Scientist: A histidine sits in a loop of this site, close to an arginine and a partly hydrophobic helix. The target is a PTS EIIB type-4 domain-containing protein from the Terrabacteria group, and the binder is a 74-residue minibinder.

The target sequence is: MITLVRCDDRLIHGQTMTVVVKINHIQDIIVVDNLTASNSILKAVFKTAVPANMKAGVYTVDEAVPKIEAALANDVPTLVLMKTPVTYRDLLEKVPELPLELNVGPVSKRKGTTEVHPAAHLLPDEAQAIKDVVAKGAHVYFQQIPSQPVVEWNDVKDRF

The starting binder is: SLIDLLLEQYASGGSISEEDVIMDFNISYRAMKEFKVSKAEAEIFAHRFLDAFDPKYVTESVREYVYRKIREYQ

Co-folded model of the target and the binder:
Amino acid sequence: MITLVRCDDRLIHGQTMTVVVKINHIQDIIVVDNLTASNSILKAVFKTAVPANMKAGVYTVDEAVPKIEAALANDVPTLVLMKTPVTYRDLLEKVPELPLELNVGPVSKRKGTTEVHPAAHLLPDEAQAIKDVVAKGAHVYFQQIPSQPVVEWNDVKDRF
Amino acid sequence: SLIDLLLEQYASGGSISEEDVIMDFNISYRAMKEFKVSKAEAEIFAHRFLDAFDPKYVTESVREYVYRKIREYQ
Repeated sequence: MITLVRCDDRLIHGQTMTVVVKINHIQDIIVVDNLTASNSILKAVFKTAVPANMKAGVYTVDEAVPKIEAALANDVPTLVLMKTPVTYRDLLEKVPELPLELNVGPVSKRKGTTEVHPAAHLLPDEAQAIKDVVAKGAHVYFQQIPSQPVVEWNDVKDRF
Repeated sequence: SLIDLLLEQYASGGSISEEDVIMDFNISYRAMKEFKVSKAEAEIFAHRFLDAFDPKYVTESVREYVYRKIREYQ
């Protein structure tokens, strides 16, 4: 069971473990990032980030496909976690049954970004990826933690 | 080095609470133990970790927690 699909440019960190995992009762984390999956040290660090009663795996987009398919077919509450909406678009193309809902959490300000939420900043290609998945029926919203107000894509799309 | 990677990953201004800072330290602590970082290097990490955060999240209780964990390291 895929409980949440989320962007967070830090992937697994303190906010993930203190709030997101607990509120959504997450048991498994599927991290999808091609560069992180190619870094054996970072992969190992993220696997140690979860307690012994949880599992975390770090995958390329292609490696994540069978993992996501397995999570869709079981009842284990699973978080699918990535850095950027571009990854969500790539996954949705390969796994059409992926939930049509994307939570964009913290994405840091970088050169050329536009602010869409106090915690979330998008490059033009990231905004284009959101436009593409919304055209396919996805609901995209910005919220760092559940106690904060939601910002909807429709409210900020004209900034691009 | 591993402690440089952990500092880059977890010691940042993105935290919004003391609980987030403590959890970032706990994650880093587990990684240092898993990869058998020496006590001397773990002490260096702890000092640099606390210095990297905005002071408003590095309260006296956060400092005491971190230094206690380092005293217990290995």

How do they meet?

Colleague: All the structures and binding effects here are computed rather than measured. Binder helix 1 lies against the target's R10 to H13 loop and its helical residues L42, V45 and F46. Binder helix 2 runs from target T18 and G14, past H13, to A49 and T48.

Scientist: What does I27Y+E34R do? In binder helix 2, I27 rests against target H13 and A49, and E34 against target T48.

Colleague: Predicted binding is reduced, so the starting design stays. Y27 keeps the old contacts and reaches target M17, while R34 only grazes T48. Binder M23 loses M17, and binder D20 loses target Q15 and T18. The larger ring may crowd its neighbours, but neither mutation is tested alone.

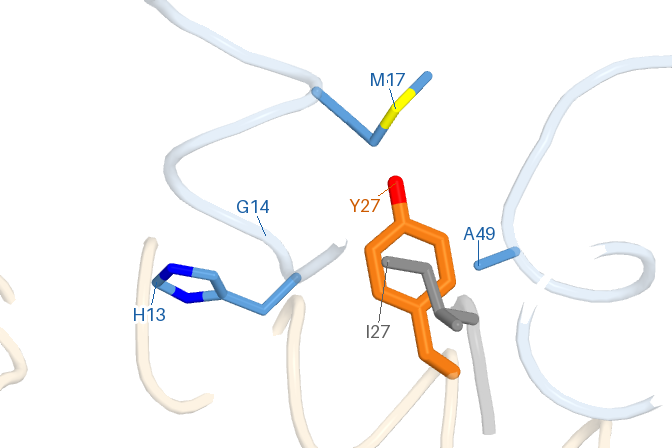
I27Y near target H13, M17 and A49, with the old side chain gray, the new one orange and target residues blue. The close-ups each come from a single predicted structure, whose polar contacts are dashed; the description keeps to bonds found in a majority of the models.

Scientist: And Y10R+E19M? Binder Y10, in helix 1, hydrogen-bonds to the backbone of target I12 and touches H13 and V45. Binder E19, in helix 2, hardly reaches target T18.

Colleague: This variant ranks lower and is dropped. The new arginine loses the tyrosine's contacts and lies near target R10, while M19 remains marginal. Binder D24 gains a salt bridge to target R10, but lost aromatic packing and repulsion between the arginines may outweigh it.

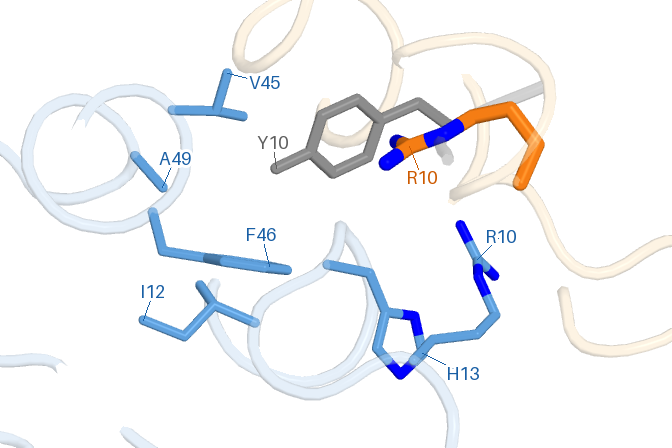
Y10R with target R10, I12, H13, V45 and F46.

Scientist: What about E8D? That helix 1 glutamate only brushes target R10.

Colleague: Predicted binding is unchanged, and the mutation is not kept. D8 brushes R10 too, so the length of this acid probably matters little.

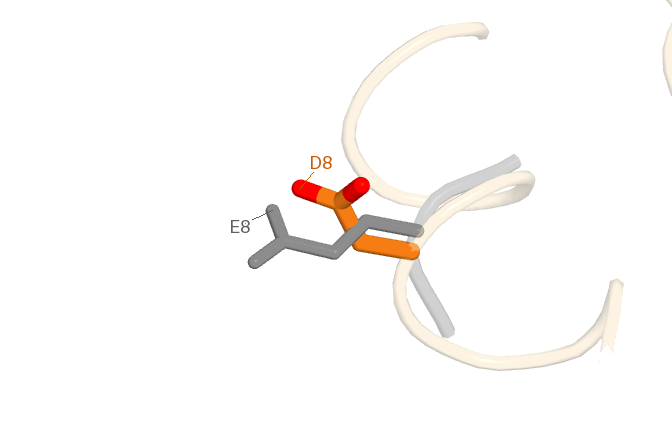
E8D, with no target residue close enough to be drawn.

Scientist: How does G14L+R30L fare? The binder's own G14, in a loop, lightly touches target R10 and Q144. Binder R30, in helix 2, hydrogen-bonds to the backbone of target T48 and A49.

Colleague: It ranks about the same, leaving the starting design in place. L14 skims several target residues, including P106 and S108. L30 trades the hydrogen bonds for packing against T48, which binder E34 no longer touches, and the backbone of binder E8 gains a hydrogen bond to target R10. Gains and losses may cancel.

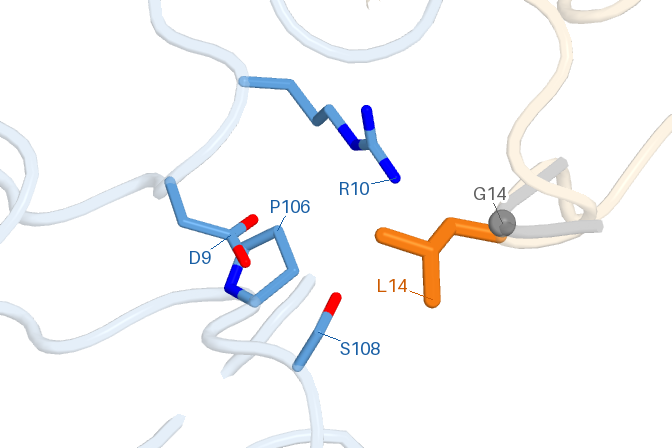
Binder G14L with target D9, R10, P106 and S108.

Scientist: What happens with Y10Q+M23T? It replaces the ring beside target I12, H13 and V45, and the helix 2 methionine lying across target G14, M17 and T18.

Colleague: The pair is predicted to weaken binding and is set aside. Q10 hydrogen-bonds to target R10 in place of the ring's contacts, and T23 falls short of M17. Binder Q9 and D24 also gain polar contacts with R10, which apparently do not repay the lost packing. Either mutation could be responsible.

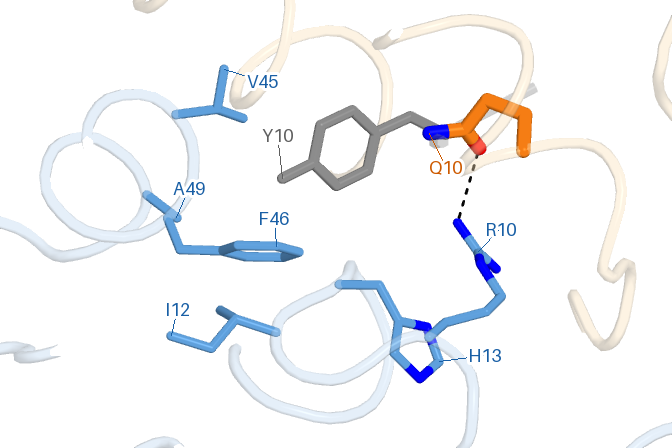
Y10Q with target R10, I12, H13, V45 and F46.

Scientist: And E8D+I16E? Binder E8 grazes target R10, and I16, in the binder loop, leans on target I145.

Colleague: The calculation sees no real difference, and neither is retained. D8 has no steady contact, while E16 still lies against I145. The carbons of the glutamate side chain may stand in for isoleucine.

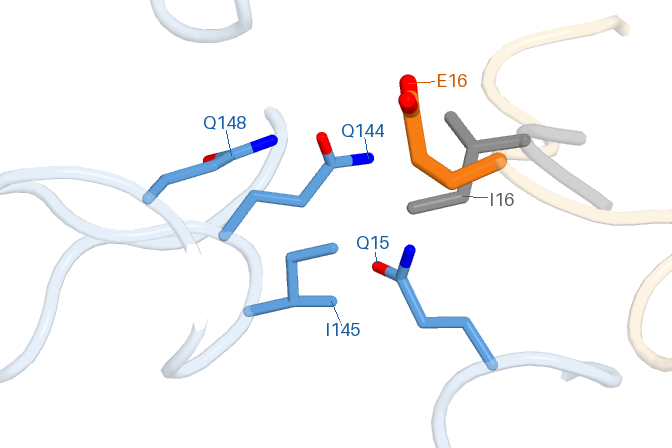
I16E with target Q15, Q144, I145 and Q148.

Scientist: What about Y10F? This removes just the hydroxyl from the tyrosine that bonds to target I12 and touches H13 and V45.

Colleague: Predicted binding is improved, making this the best design so far. F10 loses the hydrogen bond but stays against H13 and V45, and binder E19 gains a salt bridge with target K22. Alongside the arginine and glutamine variants, this suggests that the ring is what counts. A partly buried hydroxyl may cost more to strip of water than its hydrogen bond returns.

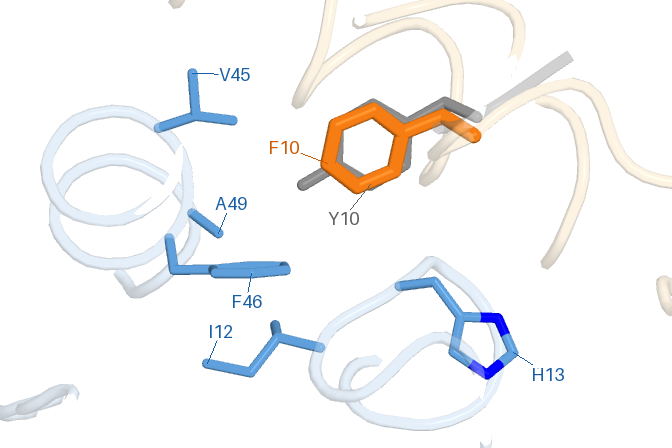
Y10F with target I12, H13, V45, F46 and A49.

Scientist: With F10 carried forward, what does D24P do? Binder D24, in helix 2, hydrogen-bonds to the backbone of target G14.

Colleague: It is strongly disfavored by the calculation, so D24 stays. Proline loses that bond and scarcely meets target H13. Binder F10 also loses H13, E19 its salt bridge and D20 its bond to target T18, despite new contacts with target Q15 and K83. Proline lacks the backbone NH that a helix needs, so distortion probably compounds the loss.

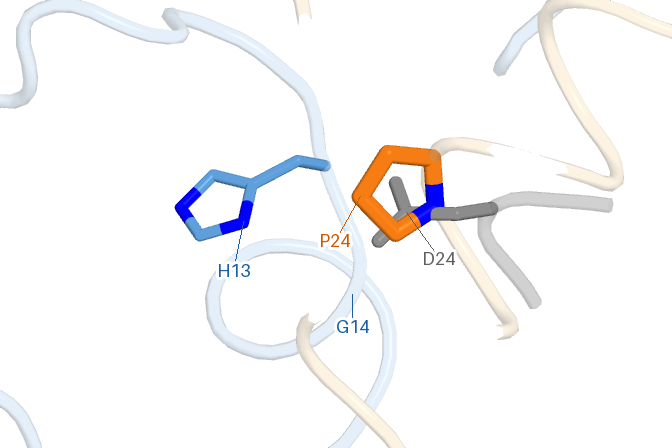
D24P with target H13 and G14.

Scientist: How about Q9Y? This helix 1 glutamine bonds to the backbone of target R10 and touches F46.

Colleague: It ranks level with the best design so far and is not adopted. Y9 lies against target R10, L42 and F46 and hydrogen-bonds to K83. These contacts may simply offset the lost backbone bond.

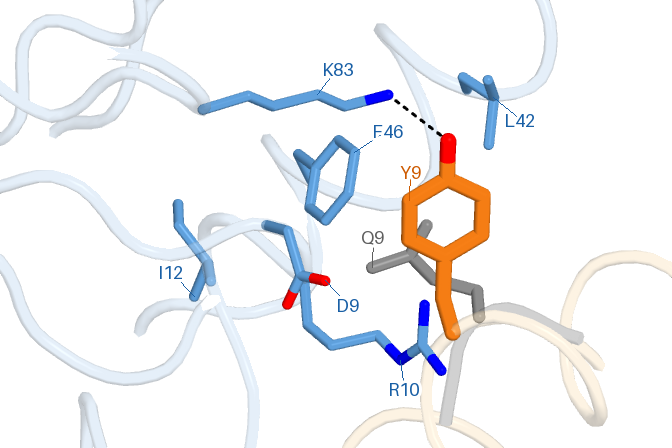
Q9Y with target R10, L42, F46 and K83.

Scientist: And E19D? Binder E19 now touches target T18 and forms that salt bridge with K22.

Colleague: Predicted binding is about the same, and E19 remains. The shorter aspartate loses the bridge and hardly reaches T18. That suggests the bridge is worth little, as is common for exposed charge pairs, and is unlikely to explain the gain from Y10F.

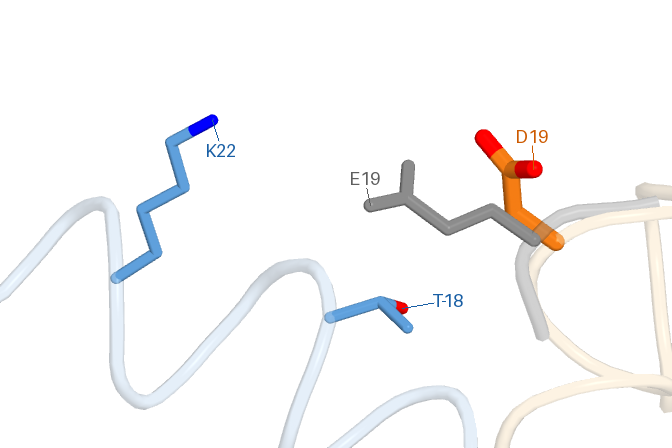
E19D with target T18 and K22.

Scientist: What does L2W do? Binder L2, at the start of helix 1, makes only glancing contact with target I41.

Colleague: It is expected to hurt, so leucine stays. W2 settles against I41 and binder F35 gains target V45, while binder E19 loses target T18 and K22. Since E19D gives up much the same without a predicted penalty, the contacts do not explain this result well.

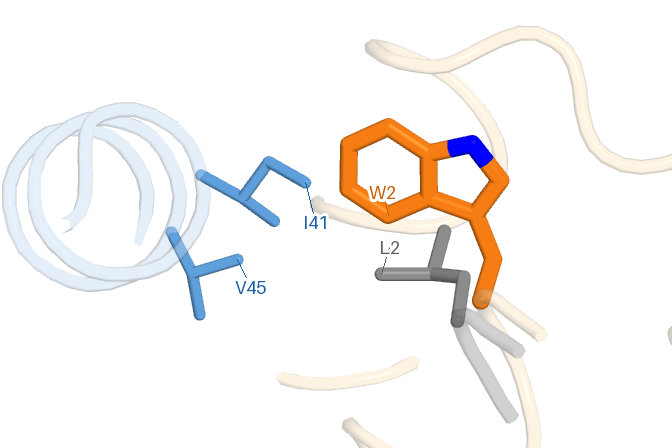
L2W with target I41 and V45.

Scientist: What about S12D+I27K? Binder S12, in the loop, sits against target R10, and binder I27 against target H13 and A49.

Colleague: Predicted binding is greatly reduced, and the variant is discarded. The binder cannot be placed reliably, so there are no new contacts to describe. Burying a lysine charge where isoleucine fits could be costly, but S12D may contribute too.

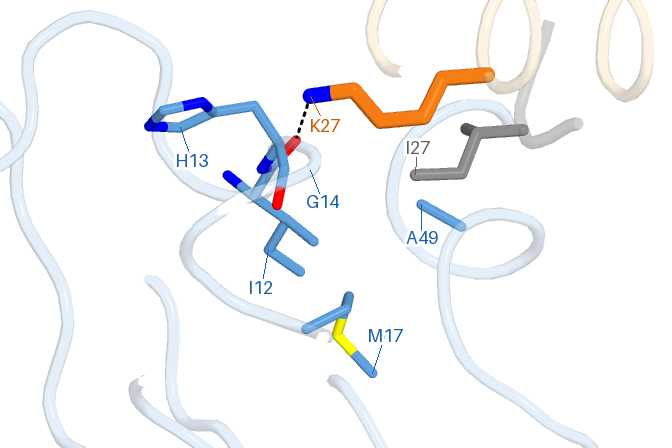
I27K with target I12, H13, G14, M17 and A49.

Scientist: And S12W alone, at that same serine beside target R10?

Colleague: The ranking hardly moves, and serine is retained. W12 keeps R10 and adds target P106. There seems to be room for a large side chain here, but little reward for it.

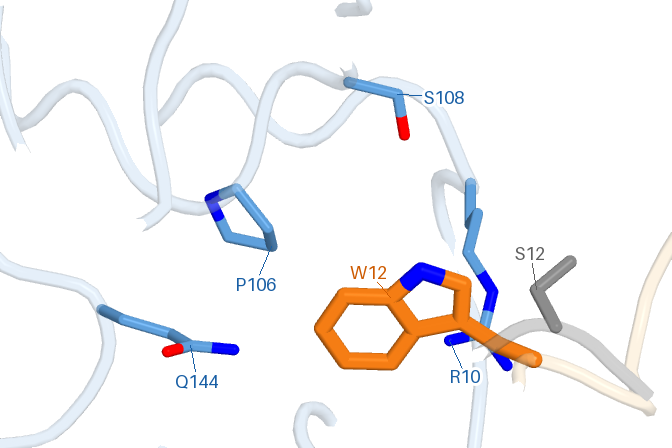
S12W with target R10, P106, S108 and Q144.

Scientist: How does D20E+R30K fare? In helix 2, binder D20 touches target Q15 and hydrogen-bonds to T18, while binder R30 bonds to the backbone of target T48 and A49.

Colleague: The pair is predicted to strengthen binding and joins F10 in the best design so far. E20 lies against target G14 and Q15, with its hydrogen bond now going to Q15. K30 keeps the backbone bond to T48 and also rests against that residue. Both charges are preserved, so a better fit is the likely reason, though the credit cannot be assigned to either mutation.

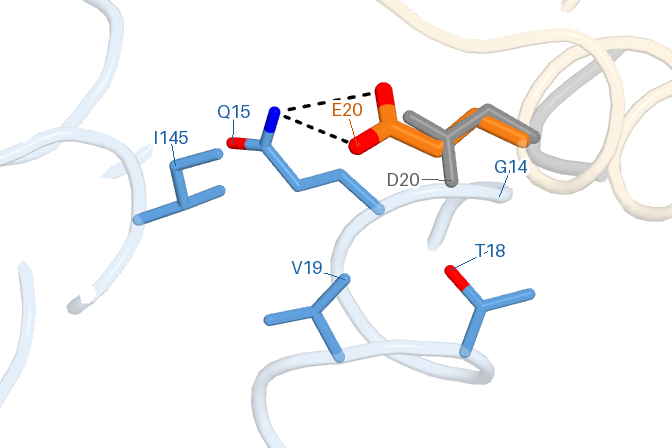
D20E with target G14, Q15, T18, V19 and I145.

Scientist: From there, what about D4E+A31I? Binder D4, in helix 1, has no lasting target contact, and A31, in helix 2, touches target V45.

Colleague: Predicted binding is unchanged, so neither is carried forward. E4 still has no steady partner, and I31 touches T48 as well as V45. Packing shifts elsewhere, with binder L5, I27 and E34 gaining contacts while L6, Q9 and F10 lose some. The added bulk seems to redistribute contact without improving the fit.

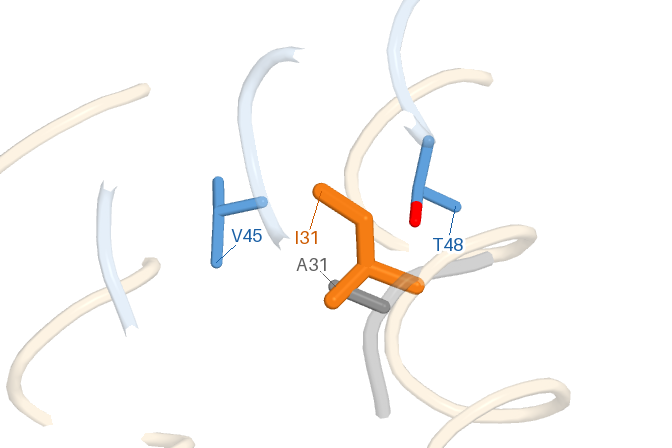
A31I with target V45 and T48.

Scientist: And Y67K? That tyrosine is in binder helix 4, with no steady contact to the target.

Colleague: The calculation favors neither version, and Y67 stays. The lysine makes no steady contact either, probably because this position lies outside the interface.

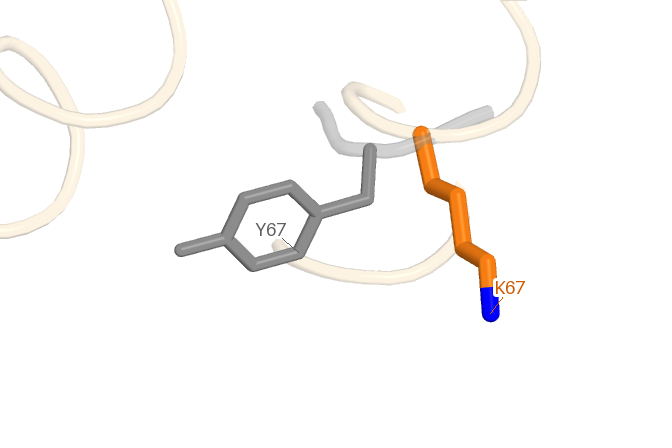
Y67K, with no target residue close enough to be drawn.

Scientist: Which design comes out best overall?

Colleague: The one carrying Y10F+D20E+R30K. It ranks far higher than the start, and its interface is predicted with confidence.

Its sequence is: SLIDLLLEQFASGGSISEEEVIMDFNISYKAMKEFKVSKAEAEIFAHRFLDAFDPKYVTESVREYVYRKIREYQ

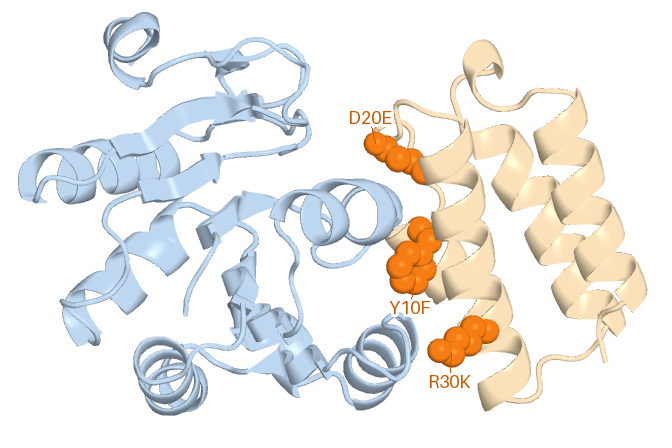
The whole final complex, with the target pale blue, the binder pale orange and the side chains changed by Y10F+D20E+R30K as orange spheres.

Scientist: So what does this target want from a binder?

Colleague: The predictions favor a hydrophobic centre around target H13, V45 and F46. Phenylalanine is the best of the residues tried at binder position 10, and it is the only gain traced to a single mutation. Binder M23 and I27 extend that packing to target M17 and A49. Variants replacing them rank lower, although each also carries another mutation. Binder L6, A31 and F35 cover target V45 and A44.

Around that centre, the predictions favor hydrogen bonds from an intact helix 2: aspartate at binder position 24 to the backbone of target G14 and, taken as a pair, glutamate at 20 to target Q15 and lysine at 30 to the backbone of target T48.

They argue against proline at binder position 24 and tryptophan at 2. With less certainty, because the mutations come in pairs, they also disfavor arginine or glutamine at 10, threonine at 23, and tyrosine or lysine at 27. Extra aromatic contact at 9 or 12, or the salt bridge from 19, makes little difference to predicted binding.